User: Which surface does this nanobody cover on its target, an NADPH-dependent FMN reductase-like domain-containing protein from Alphaproteobacteria?

Target: MLKLNVITVSTRPTRIGPVIANWFVEYASNEFKDIFDVKNIDLLDFNLPVFNEPKHPRFGEYVNEETKVWSKCVDSADAYVFVTPEYNYGPPPSFVNALTYLASEWHYKPASFVSYGGVSGGLRGVQMEKLLLTTFRVVPIFEAVPIPMVSEHINDGVFLPKEIHIQSAKNMIPELAKWANALKVMRIKE

Starting nanobody: QVQLVESGGGLVQAGGSLRLSCAASGRTDKIFAMGWFRQAQGKEREFVATIYLNVDYTYYTNSVKGRFTISRDDATNTVYLQMNSLKPEDTAIYYCAAEARGSGGSSRSEERYGYWGQGTQVTVSS

The two are predicted to dock like this:
């Protein structure tokens, strides 16, 4: 059984990320429970200050408890789905910070995105997130779930997916698992 | 609203064992971490151990490492503290505490724990 971390990366007080994540986690858990053990991870829970570790993450020698908890969370996953807006055409600062904290925990794992926003559906931010992730040996896959005009799909704090959102998730999750299995072999050290 | 109820305290001889339980009820979906603190008479309350509910991570204060084990049963929303090789200095009131989601991941600071039980007395005789 593969472990999937669905990570809400927004942390601002009025964020809608958890609303979107709740839908995706429920869908994946119900429809693909034989493939993934799905974890709903909210970056806000980890309360990561702006990067403050004294040693480079490449050494794995963390001193702060917040870092050690985040490290264990990230390391335990076989794949990631980032639930992400775009801020100023780029990633939220919290995404960049959380990514920066770690190194080997990210290595040789695939990722995809449930992105959201206005006309762009968060896709401009996703392009920058993909670029950053490759520096951590994460493999962003082709399949994803973009959600343009996201406010039109939220009613009373609940995300109401259209068929296109459901079909995008249905296409993405099996491909994510295929990549996760292939990359897992690369994490075995001699 | 989260309610925490401790049980399992008592009197035990030095070198003995005791298992504390903390049952959580109410909005347990709001809990990020659960932990144990203790307060000996005349001293400040100190951190003992914590367990994170969505992350496979446990942390212990140095004086109990190797002797105490924190664990959980998700089906009953209960956290346990197995205390082995007990010493007289382990004598204290033991409090269960819970950290709400969104308040941070610090395992050592009691300021991060918003929910507290009433405490259970553990007495280790010499």
């Amino acid at each position: 059984m593969l472990k999937l971390n669905v990570i809400t990366v927004s942390t601002r007080p009025t964020r809608i990320g958890p609303v979107i994540a709740n839908w995706f986690v429920e869908y994946a858990s119900n429809e693909f429970k034989d493939i993934f053990d799905v974890k709903n991870i909210d970056l806000l829970d980890f309360n990561l200050p702006v990067f403050n570790e004294p040693k480079h993450p490449r050494f794995g020698e963390y001193v702060n408890e917040e870092t050690k908890v985040w490290s264990k969370c990230v390391d335990s996953a076989d794949a990631y789905v980032f639930v992400t807006p775009e801020y100023n055409y780029g990633p939220p600062p919290s995404f960049v910070n959380a990514l920066t904290y770690l190194a080997s925990e990210w290595h040789y794992k695939p990722a995809s995105f449930v992105s959201y926003g206005g006309v762009s559906g968060g896709l401009r931010g996703v392009q920058m997130e993909k670029l950053l992730l490759t520096t951590f040996r994460v493999v962003p896959i082709f399949e994803a779930v973009p959600i343009p005009m996201v406010s039109e799909h939220i009613n009373d704090g609940v995300f109401l997916p259209k068929e296109i959102h459901i079909q995008s998730a249905k296409n993405m999750i099996p491909e994510l698992a295929k990549w996760a299995n292939a990359l897992k072999v690369m994490r075995i050290k001699e | 609203q989260v309610q925490l109820v401790e049980s399992g305290g008592g009197l035990v001889q030095a070198g003995g064992s005791l298992r504390l339980s903390c049952a959580a009820s109410g909005r347990t979906d709001k809990i990020f971490a659960m932990g144990w603190f203790r307060q000996a008479q005349g001293k400040e309350r100190e951190f003992v151990a914590t367990i994170y509910l969505n992350v496979d991570y446990t942390y212990y204060t140095n004086s109990v490492k190797g002797r105490f084990t924190i664990s959980r049963d998700d089906a009953t929303n209960t956290v346990y503290l197995q205390m082995n090789s007990l010493k007289p200095e382990d004598t204290a009131i033991y409090y269960c505490a819970a950290e709400a989601r969104g308040s941070g991941g610090s395992s050592r600071s009691e300021e991060r724990y918003g929910y507290w039980g009433q405490g259970t007395q553990v007495t280790v005789s010499s």

Model: It covers two neighboring helical patches. The target's Asp45 and Phe46 meet the binder's CDR1 and CDR3, while CDR2 lies along a target helix bearing Glu65, Lys68, Val69, Lys72 and Cys73. All structures and binding effects here are predictions, not measurements. Numbering runs sequentially along each chain, without an antibody scheme. Each step mutates the reference, meaning the best design so far.

User: The first step is S106P in CDR3, where the serine grazes target Glu66. Which ranks higher, variant or reference?

Model: Neither; their predicted binding looks equivalent. Proline makes no lasting contact, though binder Ser107 gains a hydrogen bond to target Glu66. The position seems to contribute little, and the starting design remains the reference.

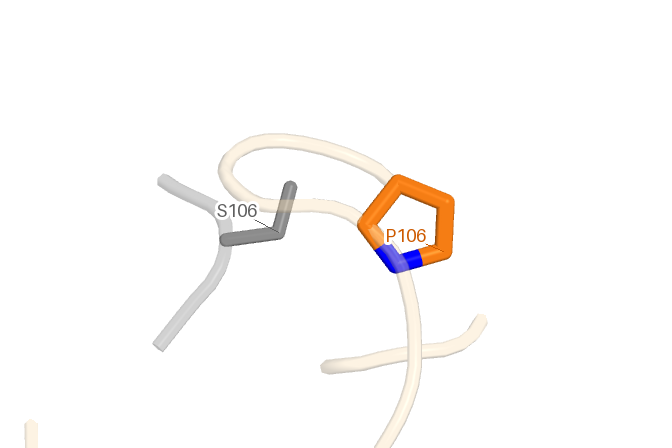
S106P, with the old binder laid onto the new pose and no target residue near enough to draw; close-ups show old side chains gray, new ones orange and target residues blue. Throughout, dashed lines are the polar contacts of just the one model drawn; the text goes by what most predictions agree on, which may be fewer bonds.

User: Next is N54I/A100L/G104S/R108H. In CDR2, Asn54 brushes target Asn40 and Ile41. In CDR3, Ala100 has no steady partner, while Gly104 and Arg108 skim target Asn47 and Glu65 respectively. Is the binder likely to get stickier?

Model: Yes, it is predicted to be stickier, and this becomes the reference. Ile54 rests against target Ile41, a hydrophobic match, and His108 hydrogen-bonds to target Glu65. Leu100 and Ser104 make no stable contact. Binder Ser103 and Ser107 gain hydrogen bonds to target Asn47 and Glu66, while Val55 leaves target Val69. With simultaneous mutations, none can take the credit alone.

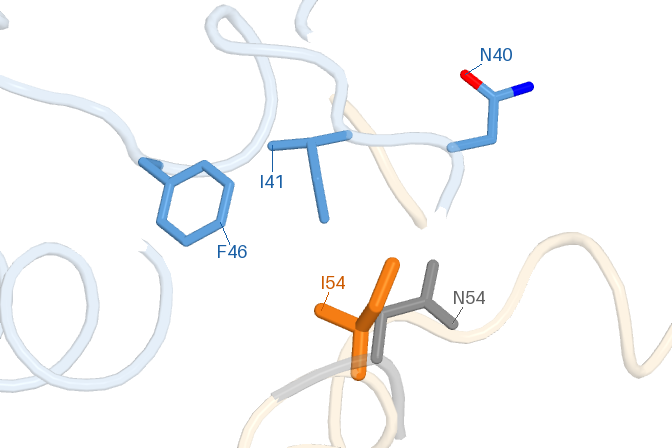
N54I beside target Asn40, Ile41 and Phe46.

User: Tyr52 in CDR2 now hydrogen-bonds to target Glu65 and leans on Val69. Would Y52F count as affinity maturation?

Model: No, it erodes predicted affinity. The ring still meets Val69, but the bond to Glu65 disappears with the hydroxyl, and binder Ser107 and His108 lose their bonds to the target glutamates. The hydroxyl probably helps organize this polar cluster.

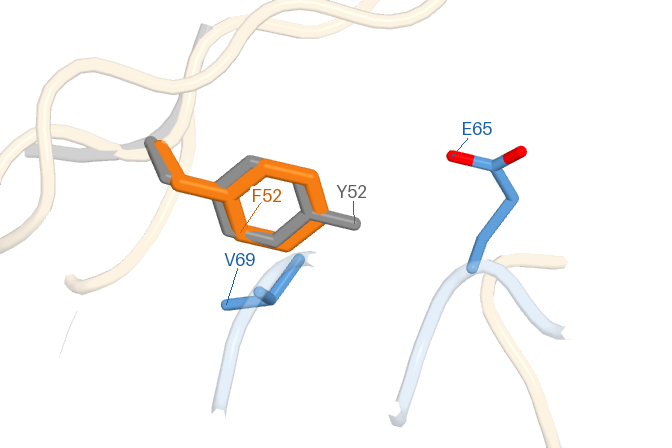
Y52F beside target Glu65 and Val69.

User: How does Y52R, replacing that same partner of Glu65 and Val69, rank against the reference?

Model: The reference is predicted to bind far more strongly, and the variant finds no reliable placement. Arginine could in principle pair with glutamate, but charge apparently cannot substitute for a rigid ring that carries a hydroxyl.

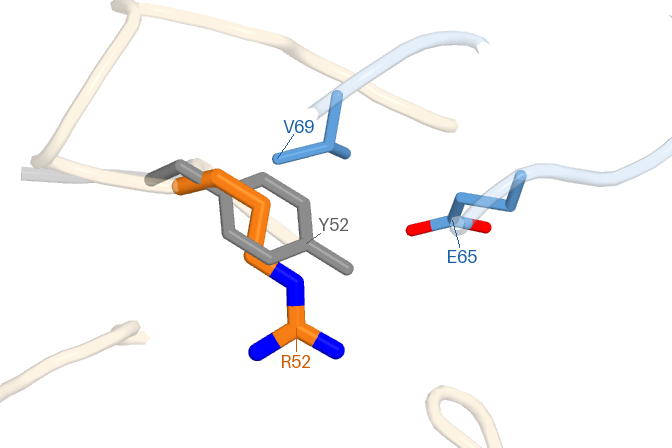
Y52R laid onto the earlier pose, with target Glu65 and Val69.

User: Consider F32G/D56N/Y57D/R101T. Phe32 in CDR1 covers target Asp45 and Phe46, Asp56 grazes target Lys72, and Tyr57 lies across target Glu65, Lys68, Val69 and Lys72. Arg101 forms a salt bridge with target Asp45. Any stickier?

Model: No, it is expected to be far less sticky, with no dependable binding pose. Stripping aromatic rings from both patches is a plausible cause, though the mutations cannot be separated.

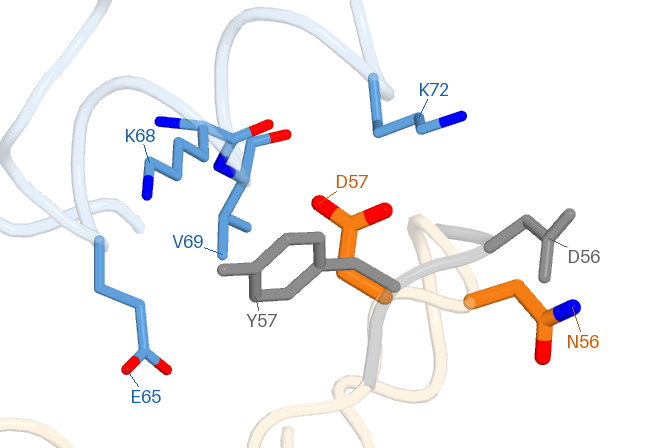
Y57D and D56N laid onto the earlier pose, with target Glu65, Lys68, Val69 and Lys72.

User: Gly102 in CDR3 hydrogen-bonds through its backbone to target Asp45. Does G102S mature affinity?

Model: No, computed affinity falls. Ser102 only brushes Asp45. Binder Ser107 switches from target Glu66 to Glu65, while Tyr57 loses its packing there and His108 its hydrogen bond. Glycine probably allows a close approach or backbone turn that even a small side chain disturbs.

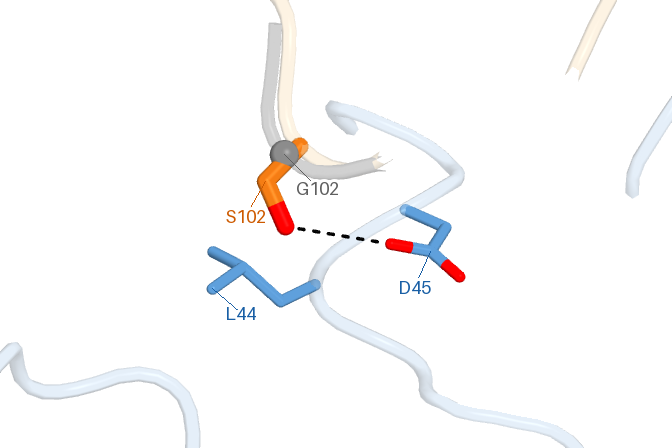
G102S beside target Leu44 and Asp45.

User: F32E/Y52L/Y57S/S107D replaces the ring on target Asp45 and Phe46, both tyrosines along the Glu65 helix, and the serine bonded to target Glu66. Which side wins?

Model: The reference, by a wide predicted margin; the variant cannot be placed with confidence. It sheds aromatic surface and brings negative charges toward acidic target residues, and either could be responsible.

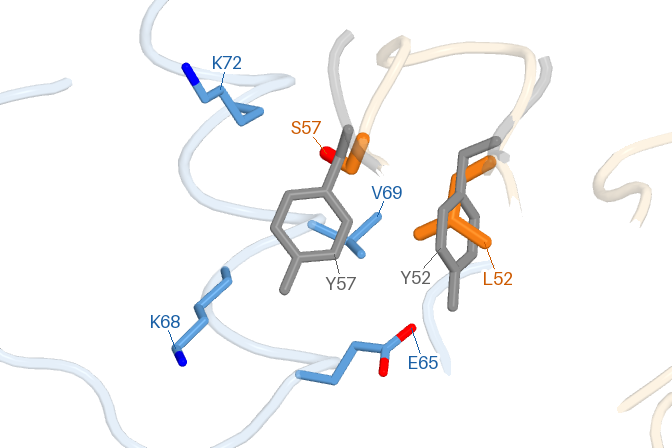
Y57S and Y52L laid onto the earlier pose, with target Glu65, Lys68, Val69 and Lys72.

User: Arg101 in CDR3 lies against target Asp45 and pairs with its charge. Is R101Q likely to be stickier?

Model: No, the prediction is much less sticky. Glutamine only skims target Asn40 and Asp45. Binder Tyr57, Ser103 and Ser107 also lose contacts with target Glu65, Asn47 and Glu66 respectively. Glutamine seems to give up the salt bridge without supplying another firm link to Asp45.

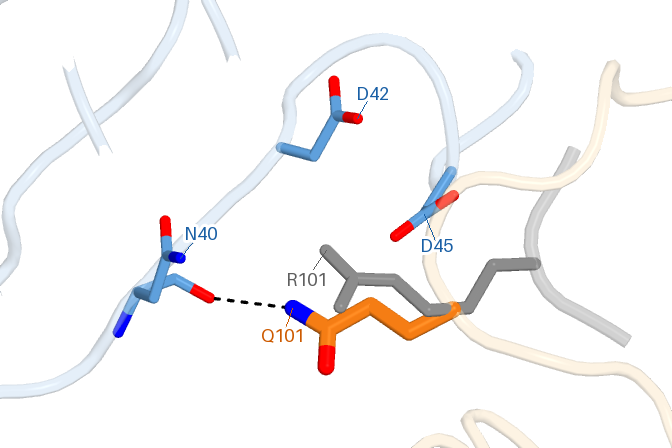
R101Q beside target Asn40, Asp42 and Asp45.

User: Glu99 in CDR3 makes only glancing contact with target Asn47. Would E99I be a maturing change?

Model: Yes, predicted affinity rises, and it joins the reference. Ile99 has no steady target contact, so the effect looks indirect. Binder Ser104 settles against target Leu44, the Gly105 backbone replaces that of Ser103 in bonding to target Asn47, and Ser107 bonds to target Glu65. Tyr57 and Arg101 lose their packing against target Lys72 and Asp45 respectively. Removing a negative charge near an acidic surface may help, as may reshaping the loop.

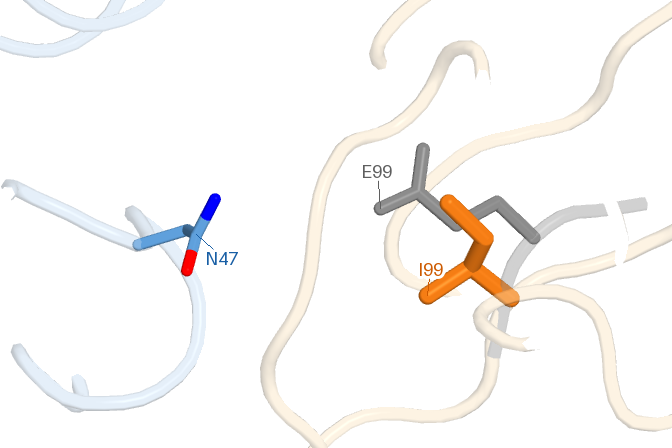
E99I beside target Asn47.

User: Arg101 now bonds to the backbone of target Asn40 and keeps its salt bridge to Asp45. Where does R101S rank?

Model: The variant appears stronger in the prediction and becomes the reference. Serine hydrogen-bonds directly to Asp45, and binder Tyr57 regains target Lys72. Positive charge is evidently not essential here. A short hydroxyl may reach Asp45 where the longer glutamine fits poorly, although glutamine was tried before E99I, so the backgrounds differ.

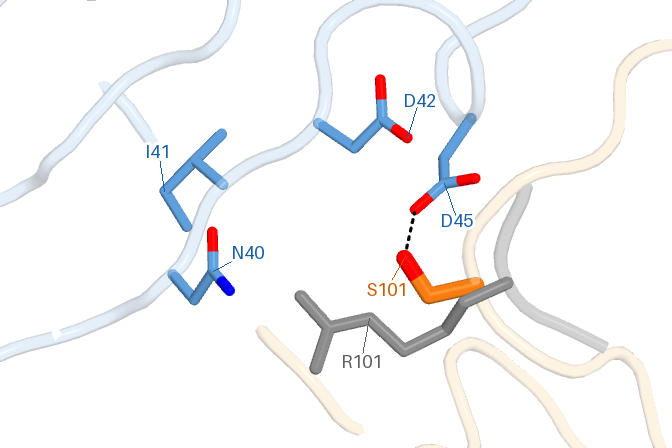
R101S beside target Asn40, Ile41, Asp42 and Asp45.

User: Ser104 in CDR3 sits against target Leu44. Does S104D add stickiness?

Model: No, modelled binding is far weaker. Aspartate keeps only a faint contact with Leu44. A carboxylate is probably costly beside that hydrophobic side chain, especially with acidic target Asp45 nearby.

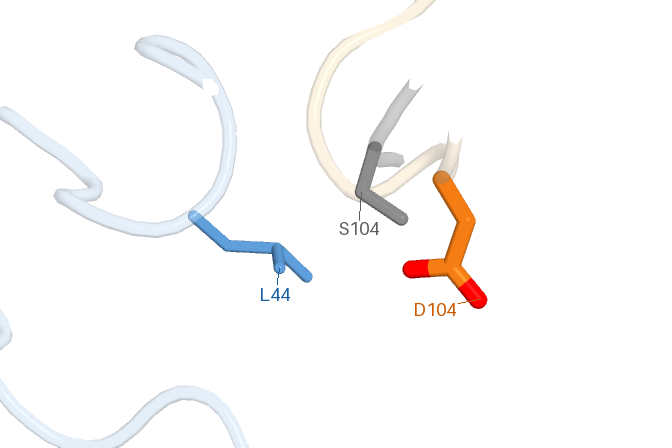
S104D beside target Leu44.

User: Val55 in CDR2 nestles against target Lys72 and Cys73. Does V55L mature affinity?

Model: No, it sharply erodes predicted affinity. Leucine touches Val69 and Cys73 instead, while binder Tyr57 loses target Lys68 and Ser104 loses target Leu44. The spot seems sized for valine, with a longer side chain displacing other parts of the interface.

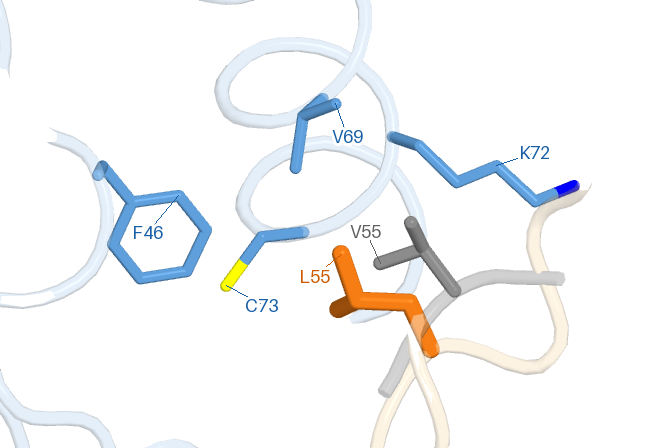
V55L beside target Phe46, Val69, Lys72 and Cys73.

User: Now rank V55L/Y57V/S106M/R112Y. Besides that valine, it changes Tyr57 on target Lys68, Val69 and Lys72, Ser106 grazing target Asn47, and Arg112 bonded to the backbone of target Asp45.

Model: The reference is predicted to be far stronger, and no trustworthy pose emerges for the variant. V55L is already costly alone, and shrinking Tyr57 may compound the loss, but the individual shares are unknown.

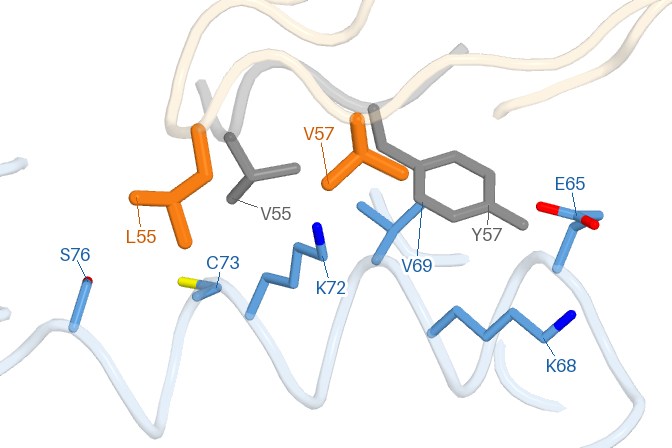
V55L and Y57V beside target Glu65, Lys68, Val69, Lys72, Cys73 and Ser76.

User: His108 in CDR3 hydrogen-bonds to target Glu65. Is H108R, restoring the starting residue, likely to be stickier?

Model: Yes, it is predicted to be stickier and is carried forward. Arginine forms salt bridges with target Glu65 and Glu66, which suit its long, positive side chain. Binder Ser103 also gains a backbone bond to target Asp45, and Ser104 bonds to the backbone of target Leu44. The starting arginine hardly reached Glu65, so the intervening mutations may have positioned it better.

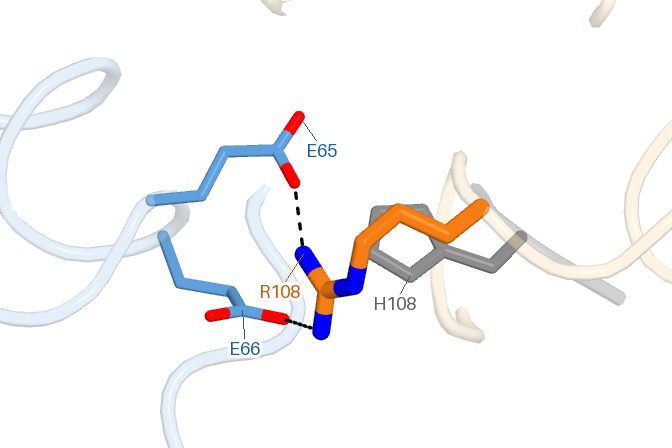
H108R beside target Glu65 and Glu66.

User: Ser104 now touches target Leu44 and hydrogen-bonds to its backbone and to Asn47. Would S104R mature affinity?

Model: No, predicted affinity declines. Arginine still touches Leu44 and reaches the backbone of target Thr11, but serine's bonds are gone. Binder Tyr57 bonds to target Glu65 as Tyr52 lets go, and Arg112 pairs with target Asp45 as Ser103 loses its bond there. Together with the aspartate result, this suggests a preference for a small, neutral residue.

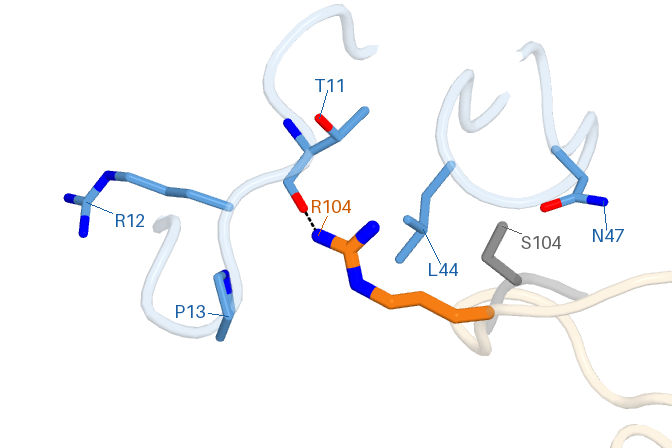
S104R beside target Thr11, Arg12, Pro13, Leu44 and Asn47.

User: Tyr57 in CDR2 spans target Lys68, Val69 and Lys72. How does Y57G compare with the reference?

Model: The reference is expected to bind more strongly. Glycine scarcely reaches Lys72, although the binder's Asp56 backbone now bonds to it. Binder Tyr52 and Ser107 lose their bonds to target Glu65, and Ser104 its bond to target Leu44. The ring probably steadies the interface by covering the valine and the hydrocarbon stems of the lysines.

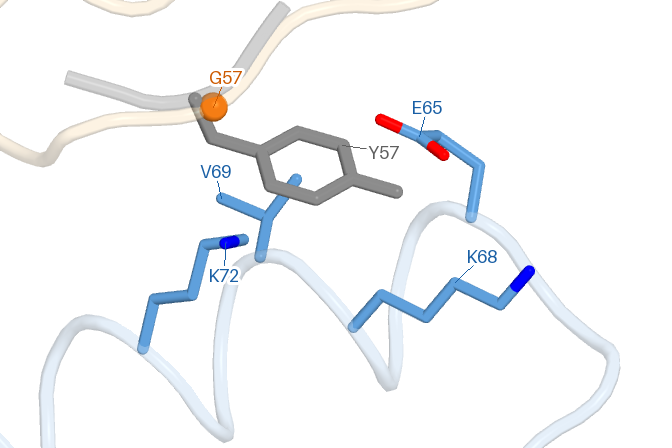
Y57G beside target Glu65, Lys68, Val69 and Lys72.

User: I54L/V55P/Y57R/S101G alters Ile54 on target Ile41, Val55 on target Lys72 and Cys73, that same tyrosine, and the serine bonded to target Asp45. Is it stickier?

Model: No, it is predicted to be far less sticky, without a convincing pose. Proline could distort CDR2, arginine would face the target's lysines, and glycine lacks serine's hydroxyl, but no single cause is isolated.

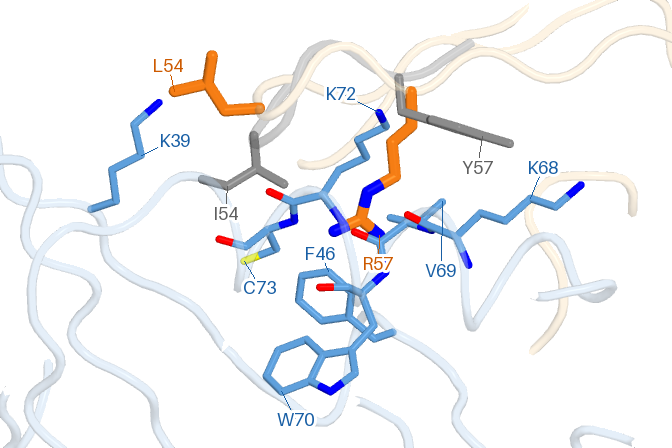
Y57R and I54L laid onto the earlier pose, with target Lys39, Phe46, Lys68, Val69, Trp70, Lys72 and Cys73.

User: Which design comes out best overall?

Model: The reference after H108R. It differs from the start by N54I/E99I/A100L/R101S/G104S and is predicted to bind far more strongly, with a confidently modelled interface.

Final nanobody: QVQLVESGGGLVQAGGSLRLSCAASGRTDKIFAMGWFRQAQGKEREFVATIYLIVDYTYYTNSVKGRFTISRDDATNTVYLQMNSLKPEDTAIYYCAAILSGSSGSSRSEERYGYWGQGTQVTVSS

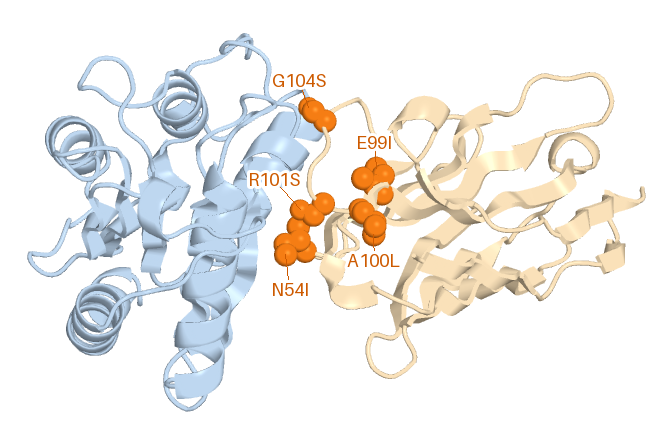
The final complex, with the target pale blue, the binder pale orange and side chains that differ from the start as orange spheres.

User: What does this target want from a binder?

Model: Along the target helix from Glu65 to Cys73, the predictions favor shape-matched CDR2 side chains: Tyr52 with its hydroxyl on Glu65, compact Val55 against Lys72 and Cys73, and the broad ring of Tyr57 over Lys68, Val69 and Lys72. The target's Glu65 and Glu66 suit a positive partner in Arg108. Binder Phe32 covers target Asp45 and Phe46, Ile54 meets target Ile41, and Tyr59 touches target Glu65, though none of these is tested alone.

Around target Leu44, Asp45 and Asn47, the predictions favor small CDR3 residues that hydrogen-bond through hydroxyls or backbone, from Ser101 and Gly102 through Gly105, with isoleucine preferred over glutamate at binder position 99. On the binder, they disfavor replacing Tyr52 or Tyr57, lengthening Val55, adding a side chain at 102, placing glutamine at 101, and putting either charge at 104.